# Antibody variants against a bacterial toxin

Target, a bacterial toxin: MARVTRRPEAEADILEIWLYIADDSVVEADRWIDRLDERLALWATQPKMGRARDELSPGIRSLPFGRYVVFFEPLPDGIDVVRVLHGSQDIDEQFQ

Starting Fv, with heavy (HC) and light (LC) chains each numbered sequentially: VH: QITLKESGPTLVKPTQTLTLTCTVSGFPRIKNPDHWIRQPPGKALEWLGVIEYLNKKSYNAAFMSRLTITKDNSKNQVVLTMNNMDPVDTATYYCARAGFAETDFEYWGQGTLVTVSS VL: DIQMTQSPSSLSASVGDRVTITCKASQDIYMFLAWYQQKPGKAPKLLIYDALKRHTGVPDRFSGSGYGTDFTFTISSLQPEDIATYFCQQTLEYPYTFGQGTKLEIK

Structure prediction before any mutation:
């Protein structure tokens, strides 16, 4: 299986989103997590997928996930998830 | 059992403003983004725009000069306003909702045909 | 905007036939493609997401494949209830865009 690792900042991003959705429905929040994990596992098999975002940080790529953008670095055997941000946020500020 | 239902006038005259309301019922609450999509008779679907759970709006550039989408969370309603209607705007108008994790449309309203004619 | 070109625009087939519909994107959309079924007078119904994954409750006879710009939707054994128009959608970026549809009829 291709590896998926998550930086502490990405884990915090994911938890914040889970809590936001769970305020409406824990079931929907858990579904969101399950879908994110499924999508990350797929991307880990094709780590050069997505848009290069070297302007934010060297080696960073991005892919959409619903209303969010997932930022990751390719690994030799998978991906390392760097951040998960809402598409409407000021992404440059979030990377500082 | 999330349901969406479009309501509003089915006939408008050229130059008039169209206002359509999408009422969302069932679980969960209205934090999911709501999209408006239309389908002219016999033609492809056209995405119009979205209002997101953080109150951000994105509009198709082809319509953005005359398009406004607003949301009333207390009534679980999303409202489409389109100014300066023209006969080419005759279409079935749908509200649609993607799941929290998806950009493909899992939930659709029944659609309402809006005819723009003198 | 990403243009989606779908072919054929219409198709007649017999019950039990294998049906194939194609969709081409004007630029690389990776796997960000969905397929919908729309019956007359009804809203579209999601069948396939991420190019190849069946939505919950969709029969096994429906499948999708492709990556990048060229995508294929297949019904392995056509059933009478599959009479409908089928659309693709790119799900990568705004504005979301759709193929013009393929009307499927039974001979």
């Amino acid at each position: 299986m291709a590896r998926v690792t998550r930086r502490p900042e990405a884990e915090a991003d994911i938890l914040e989103i889970w809590l936001y959705i769970a305020d409406d429905s824990v079931v929907e929040a858990d579904r969101w997590i399950d879908r994110l994990d499924e999508r990350l596992a797929l991307w880990a098999t094709q780590p050069k997928m997505g848009r290069a975002r070297d302007e934010l940080s060297p080696g960073i790529r991005s892919l959409p996930f619903g209303r969010y953008v997932v930022f990751f670095e390719p690994l030799p055997d998978g991906i390392d998830v760097v951040r998960v941000l809402h598409g409407s946020q000021d992404i440059d500020e979030q990377f500082q | 059992q999330i349901t969406l239902k479009e309501s509003g006038p089915t006939l408008v005259k050229p130059t008039q403003t169209l206002t359509l309301t999408c009422t969302v019922s069932g679980f969960p609450r209205i934090k999911n983004p709501d999209h408006w999509i239309r389908q002219p008779p016999g033609k492809a679907l056209e995405w119009l725009g979205v209002i997101e759970y953080l109150n951000k709006k994105s509009y198709n550039a082809a319509f953005m000069s005359r398009l406004t989408i607003t949301k009333d969370n207390s009534k679980n309603q999303v409202v489409l306003t389109m100014n300066n209607m023209d006969p080419v705007d005759t279409a079935t108008y749908y509200c649609a909702r993607a799941g929290f994790a998806e950009t493909d449309f899992e939930y659709w309203g029944q659609g309402t045909l809006v005819t723009v004619s003198s | 905007d990403i243009q989606m070109t779908q072919s054929p625009s219409s198709l007649s087939a017999s019950v039990g036939d294998r049906v194939t519909i194609t969709c081409k994107a004007s630029q690389d959309i990776y796997m960000f493609l969905a397929w919908y079924q729309q019956k007359p007078g009804k809203a579209p119904k999601l069948l396939i997401y991420d190019a190849l994954k069946r939505h919950t409750g969709v029969p096994d006879r429906f499948s999708g494949s492709g990556y990048g710009t060229d995508f294929t939707f297949t019904i392995s054994s056509l059933q009478p209830e599959d009479i409908a128009t089928y659309f693709c959608q790119q799900t990568l970026e705004y504005p979301y865009t759709f193929g013009q549809g393929t009307k499927l009829e039974i001979k």

All structures and outcomes here are computed predictions, not experimental measurements.

## The CDR-H3 contact and its flanks

Q: HC A101 rests against target R35 and F65, while HC E52 and L54 graze target S88. What does HC E52D+L54F+A101R do?

A: The variant is far inferior to the start by the score, with no reliable pose. Arginine may crowd and repel target R35, though the mutations cannot be separated.

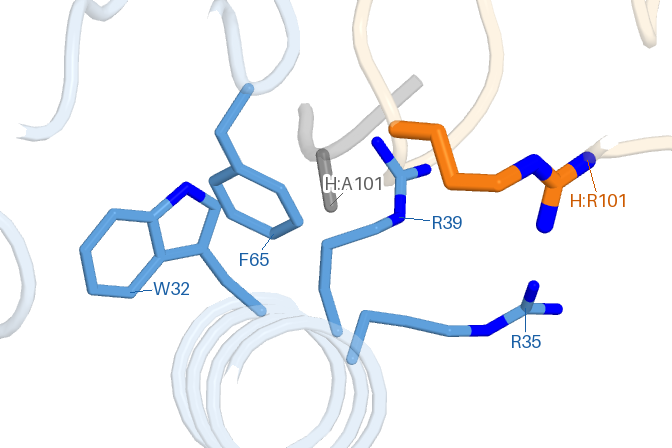
HC A101R is overlaid on the earlier pose near target R35 and F65, with the old side chain gray, the new orange and target residues blue. These views use one predicted model apiece and draw its polar contacts as dashes; the text counts only contacts that most of the models share.

Q: LC K53 forms a salt bridge with target E38. How does LC K53F fare?

A: It is predicted to be harmless, and the start remains the running best. The ring lies against target E38, R39 and L42, so packing probably offsets the lost bridge.

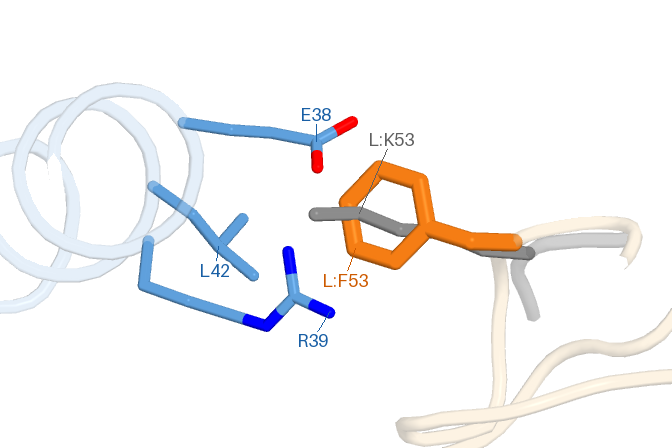
LC K53F is shown with target E38, R39 and L42.

Q: HC A101 touches target R35 and F65, and LC Y30 touches target M49 and hydrogen-bonds to G50. What follows from HC A101G + LC Y30E?

A: The pair is predicted to be very harmful. No dependable pose emerges, perhaps because glycine loosens the loop or glutamate sacrifices the ring's packing.

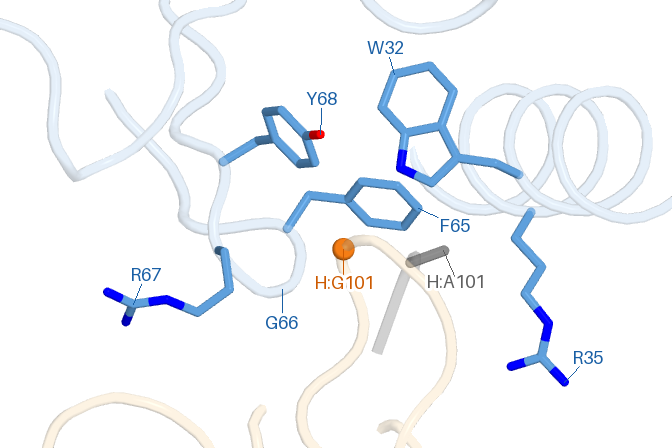
HC A101G appears near target W32, R35 and F65.

Q: HC K31 pairs with target D23 and D24, HC P33 touches target R67, and LC M31 meets target W43. What about HC K31R+P33V + LC M31L?

A: By the score, it ties with the start and is not kept. Arginine retains the bridge to target D24, valine still touches R67, and leucine shifts to L42. Preserving charge and nonpolar character likely explains the tolerance.

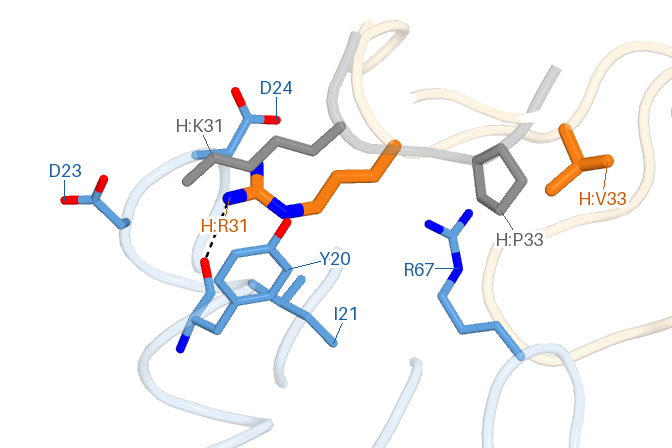
HC K31R+P33V is shown with target Y20, D23, D24 and R67.

Q: HC N32 and D104 lack steady target contacts, and LC K53 pairs with target E38. What does HC N32D+D104W + LC K53F do?

A: It is superior by the score and becomes the running best. Tryptophan lies against target R35 and phenylalanine against R39 and L42, although HC D32 approaches the like-charged target D24. Since LC K53F alone is neutral, the HC mutations probably matter, plausibly because aromatic rings suit arginine.

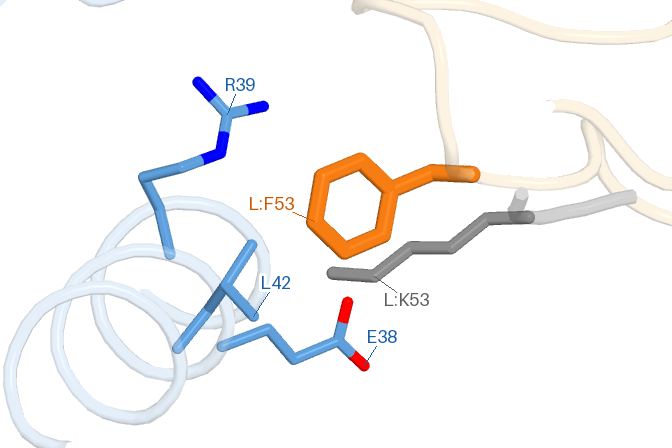
LC K53F appears beside target E38, R39 and L42.

## The heavy-chain loops and their neighbours

Q: HC E102 packs against target R35 and forms a salt bridge with it. How does HC E102V fare?

A: This single mutation is predicted to be very harmful. Valine only grazes target R35 and G66, suggesting that the charge pair is an anchor.

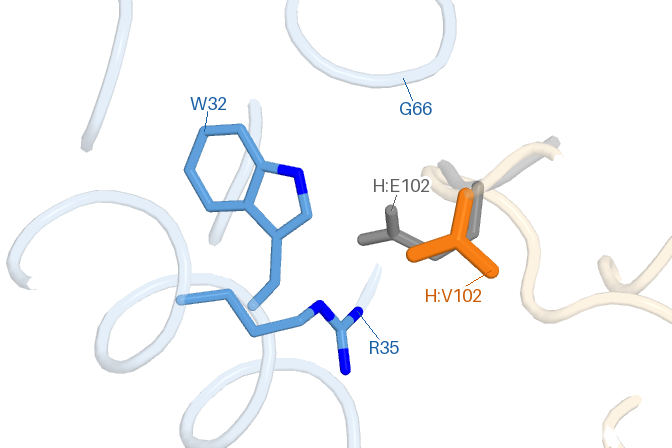
HC E102V is shown with target W32, R35 and G66.

Q: HC F100 touches target Y20, and its backbone hydrogen-bonds to target R67. What follows from HC F100V?

A: Predicted to be helpful, it is carried into the running best. Valine settles against target I21, and HC T103 gains contact with target R67. A compact side chain may let the loop seat better.

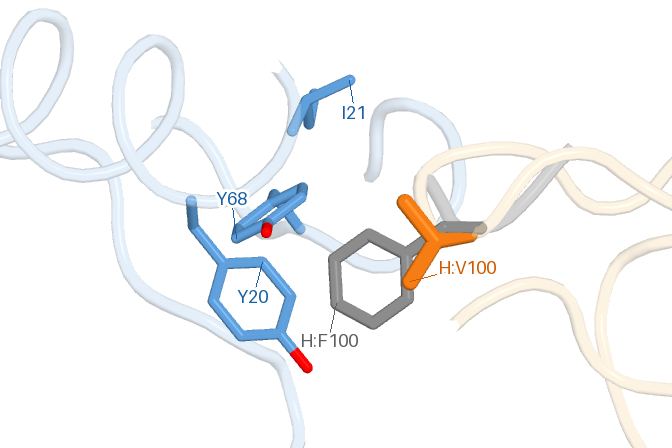
HC F100V appears with target Y20, I21 and Y68.

Q: HC R29 pairs with target E28, while HC K31 pairs with target D23 and touches Y20 and D24. What about HC R29K+K31N?

A: The result is far inferior by the score, and its pose is uncertain. Removing a positive charge from this acidic patch is a likely cause, though either mutation could contribute.

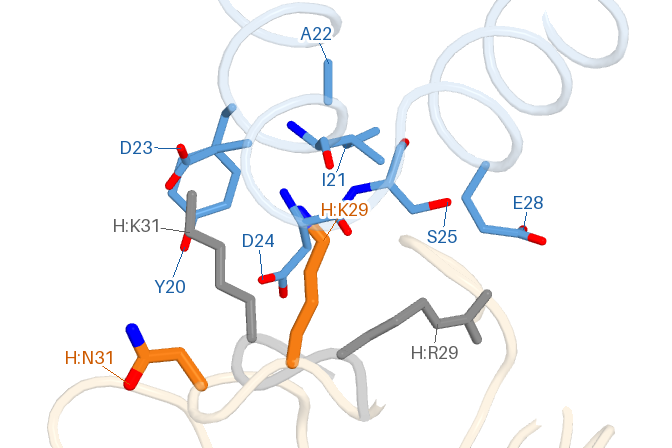
HC R29K+K31N is overlaid on the earlier pose near target D23, D24 and E28.

Q: HC P33 now only brushes target R67. What does HC P33Y do?

A: It is predicted to be harmless but is not adopted. Tyrosine packs against target R67 while HC E52 loses its salt bridge there, and these effects may cancel.

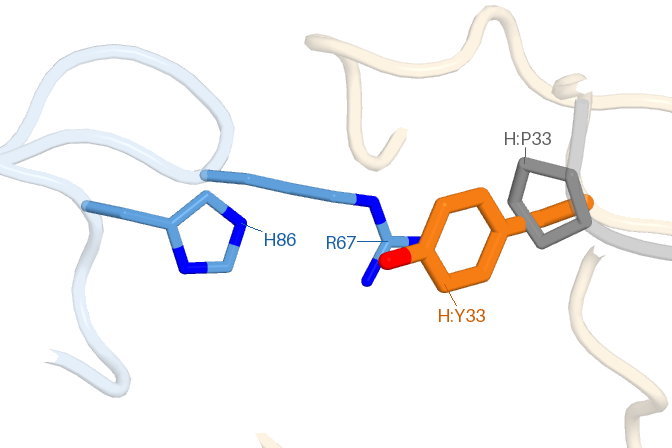
HC P33Y is shown with target R67 and H86.

Q: HC Y53 grazes target Y20, LC Y30 touches target L63 and P64, and LC F32 covers target P64 to G66. How does HC Y53W + LC Y30D+F32R fare?

A: The score is about level, so the running best stands. Tryptophan meets target Y20, aspartate pairs with R51, and arginine hydrogen-bonds to the G66 and Y68 backbone. Lost CDR-H3 packing against target R35 may offset these gains.

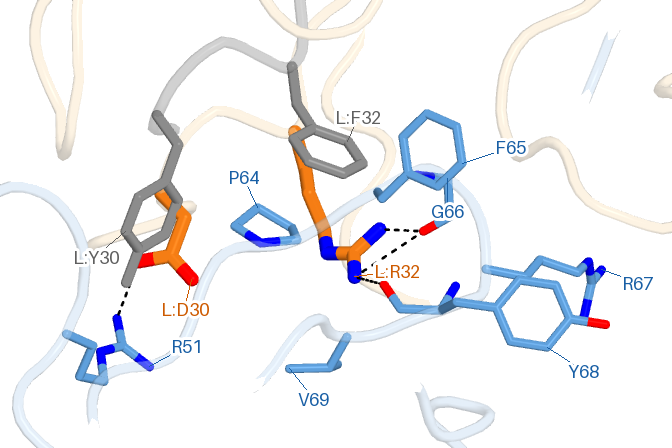
LC Y30D+F32R appears with target R51, P64, G66 and Y68.

Q: The HC I30 backbone hydrogen-bonds to target D24, which HC D32 brushes. What follows from HC I30K+D32K?

A: The pair is predicted to be harmful. HC K32 bridges to target D24 and E28, but HC K30 loses the hydrogen bond and HC R29 loses its bridge to target E28. The new charge may simply displace a better-placed partner.

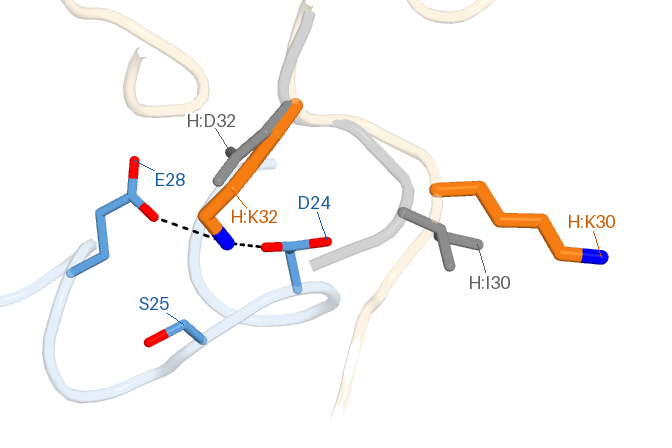
HC I30K+D32K is shown with target D24, S25 and E28.

## Where both chains meet the target helices

Q: HC K31 pairs with target D23, HC A101 nestles against target W32 and Y68, and LC F53 touches target E38. What about HC K31Y+A101V + LC F53N?

A: By the score it is far inferior, and it cannot be placed reliably. Lost charge, crowding at HC 101 or lost ring packing could each contribute.

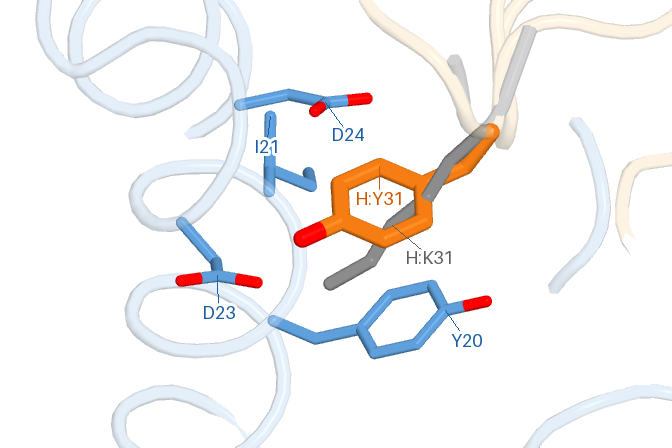
HC K31Y is overlaid on the earlier pose near target Y20, D23 and D24.

Q: LC D50 forms a salt bridge with target R39, and LC L52 skims target L42. What does LC D50N+L52I do?

A: These modest-looking mutations are predicted to be very harmful. Without a trustworthy pose the cause is uncertain, but neutralizing the partner of target R39 is the likelier one.

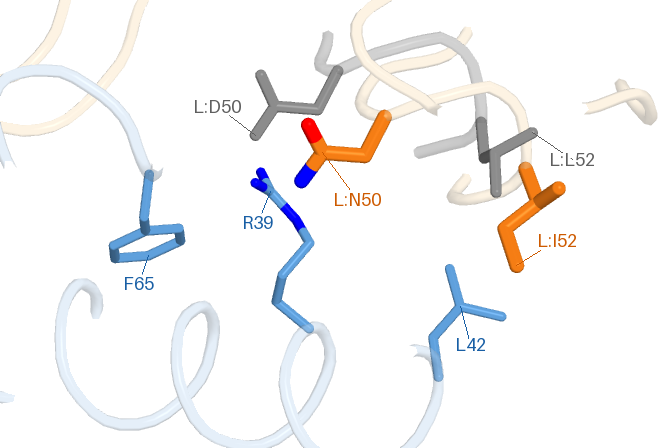
LC D50N+L52I appears near target R39, L42 and F65.

Q: HC K31 and E52 pair with target D23 and R67 respectively, and HC V100 touches target I21. How does HC K31Y+E52Q+V100M fare?

A: It is far inferior by the score and yields no convincing pose. Removing two salt bridges may be too costly, and methionine may fit poorly.

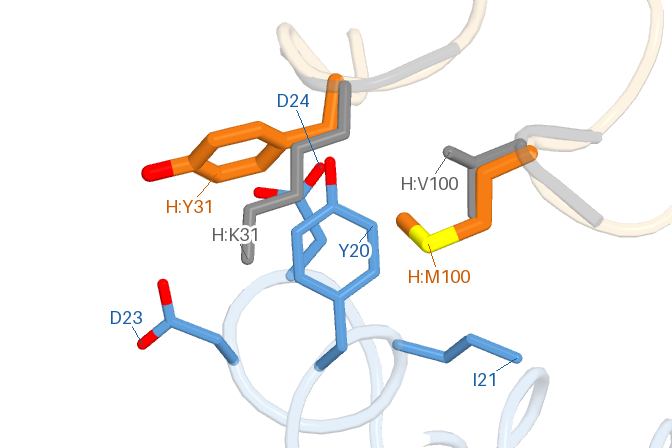
HC K31Y+V100M is overlaid on the earlier pose near target Y20, I21 and D23.

## The light-chain face and adjoining CDR-H3

Q: HC V100 touches target I21, and LC F32 covers target P64 to G66. What follows from HC V100Y + LC F32Y?

A: The variant is predicted to be harmful. Both tyrosines add hydrogen bonds, to target Y68 and P64 respectively, so the new contacts do not explain the result. It does fit a preference for compactness at HC 100.

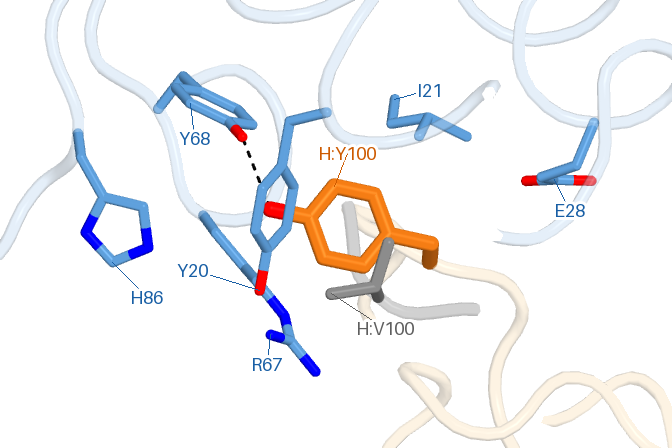
HC V100Y is shown with target Y20, I21, R67 and Y68.

Q: HC W104 and LC Y49 lie against target R35, and LC F53 against target E38. What about HC W104Y + LC Y49E+F53Y?

A: This combination is inferior by the score. LC E49 pairs with target R35 and LC Y53 meets target R39, but HC Y104 hardly reaches target R35. Another salt bridge apparently cannot replace the aromatic packing.

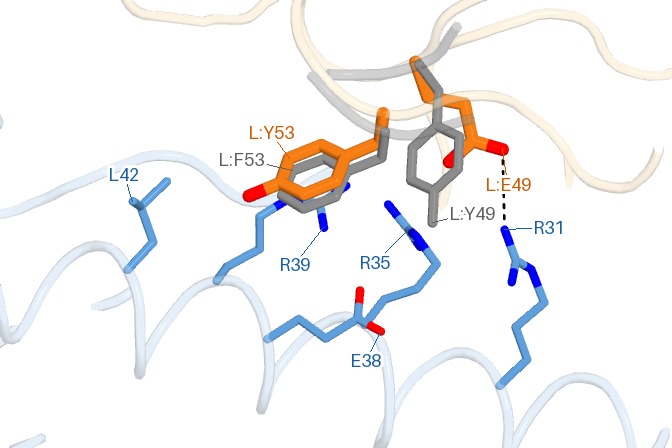
LC Y49E+F53Y appears with target R35, E38 and R39.

Q: HC A98 has no steady target contact, and LC F32 covers target P64 to G66. What does HC A98T + LC F32Q do?

A: Far superior by the score, it becomes the running best. Threonine makes no steady contact and glutamine touches only target P64, but LC Y30 gains target G50 and R51, and LC M31 gains target W43. Removing the ring may let CDR-L1 settle, or threonine may support CDR-H3; neither mutation is tested alone.

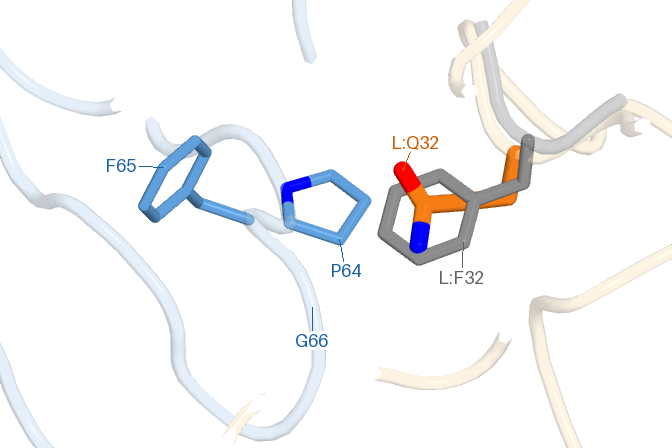
LC F32Q is shown with target P64, F65 and G66.

## The whole interface

The overall best carries HC N32D+A98T+F100V+D104W + LC F32Q+K53F and is far superior to the start by the score.

Final design: VH: QITLKESGPTLVKPTQTLTLTCTVSGFPRIKDPDHWIRQPPGKALEWLGVIEYLNKKSYNAAFMSRLTITKDNSKNQVVLTMNNMDPVDTATYYCARTGVAETWFEYWGQGTLVTVSS VL: DIQMTQSPSSLSASVGDRVTITCKASQDIYMQLAWYQQKPGKAPKLLIYDALFRHTGVPDRFSGSGYGTDFTFTISSLQPEDIATYFCQQTLEYPYTFGQGTKLEIK

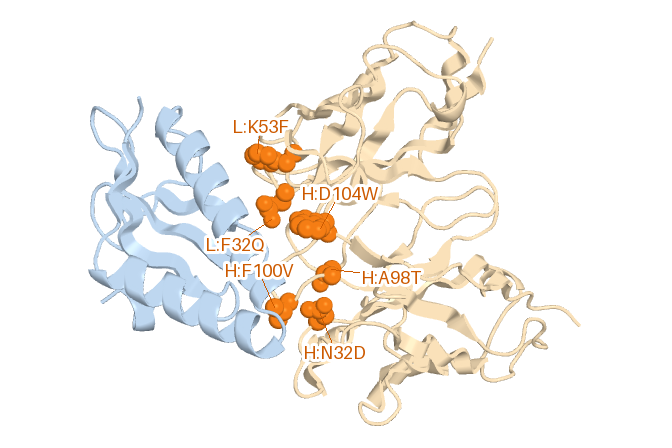
The final complex shows the target in pale blue and the binder in pale orange, with side chains that differ from the start as orange spheres.

The predictions favor well-placed charge pairs. The clearest is HC E102 with target R35. Combined mutations also support acids at LC 50 and HC 52, facing target R39 and R67, and bases at HC 29 and 31, facing target E28 and the D23/D24 patch.

For packing, they favor compact valine at HC 100 beside target Y20 and I21, and probably alanine at HC 101 against target W32 and Y68. Aromatic HC W104 and LC Y49 appear to suit target R35, while glutamine at LC 32, beside target P64, is favored together with HC T98.

The predictions argue against neutralizing these salt bridges, enlarging HC 100, resizing HC 101, or adding charges that displace existing partners or the rings around target R35.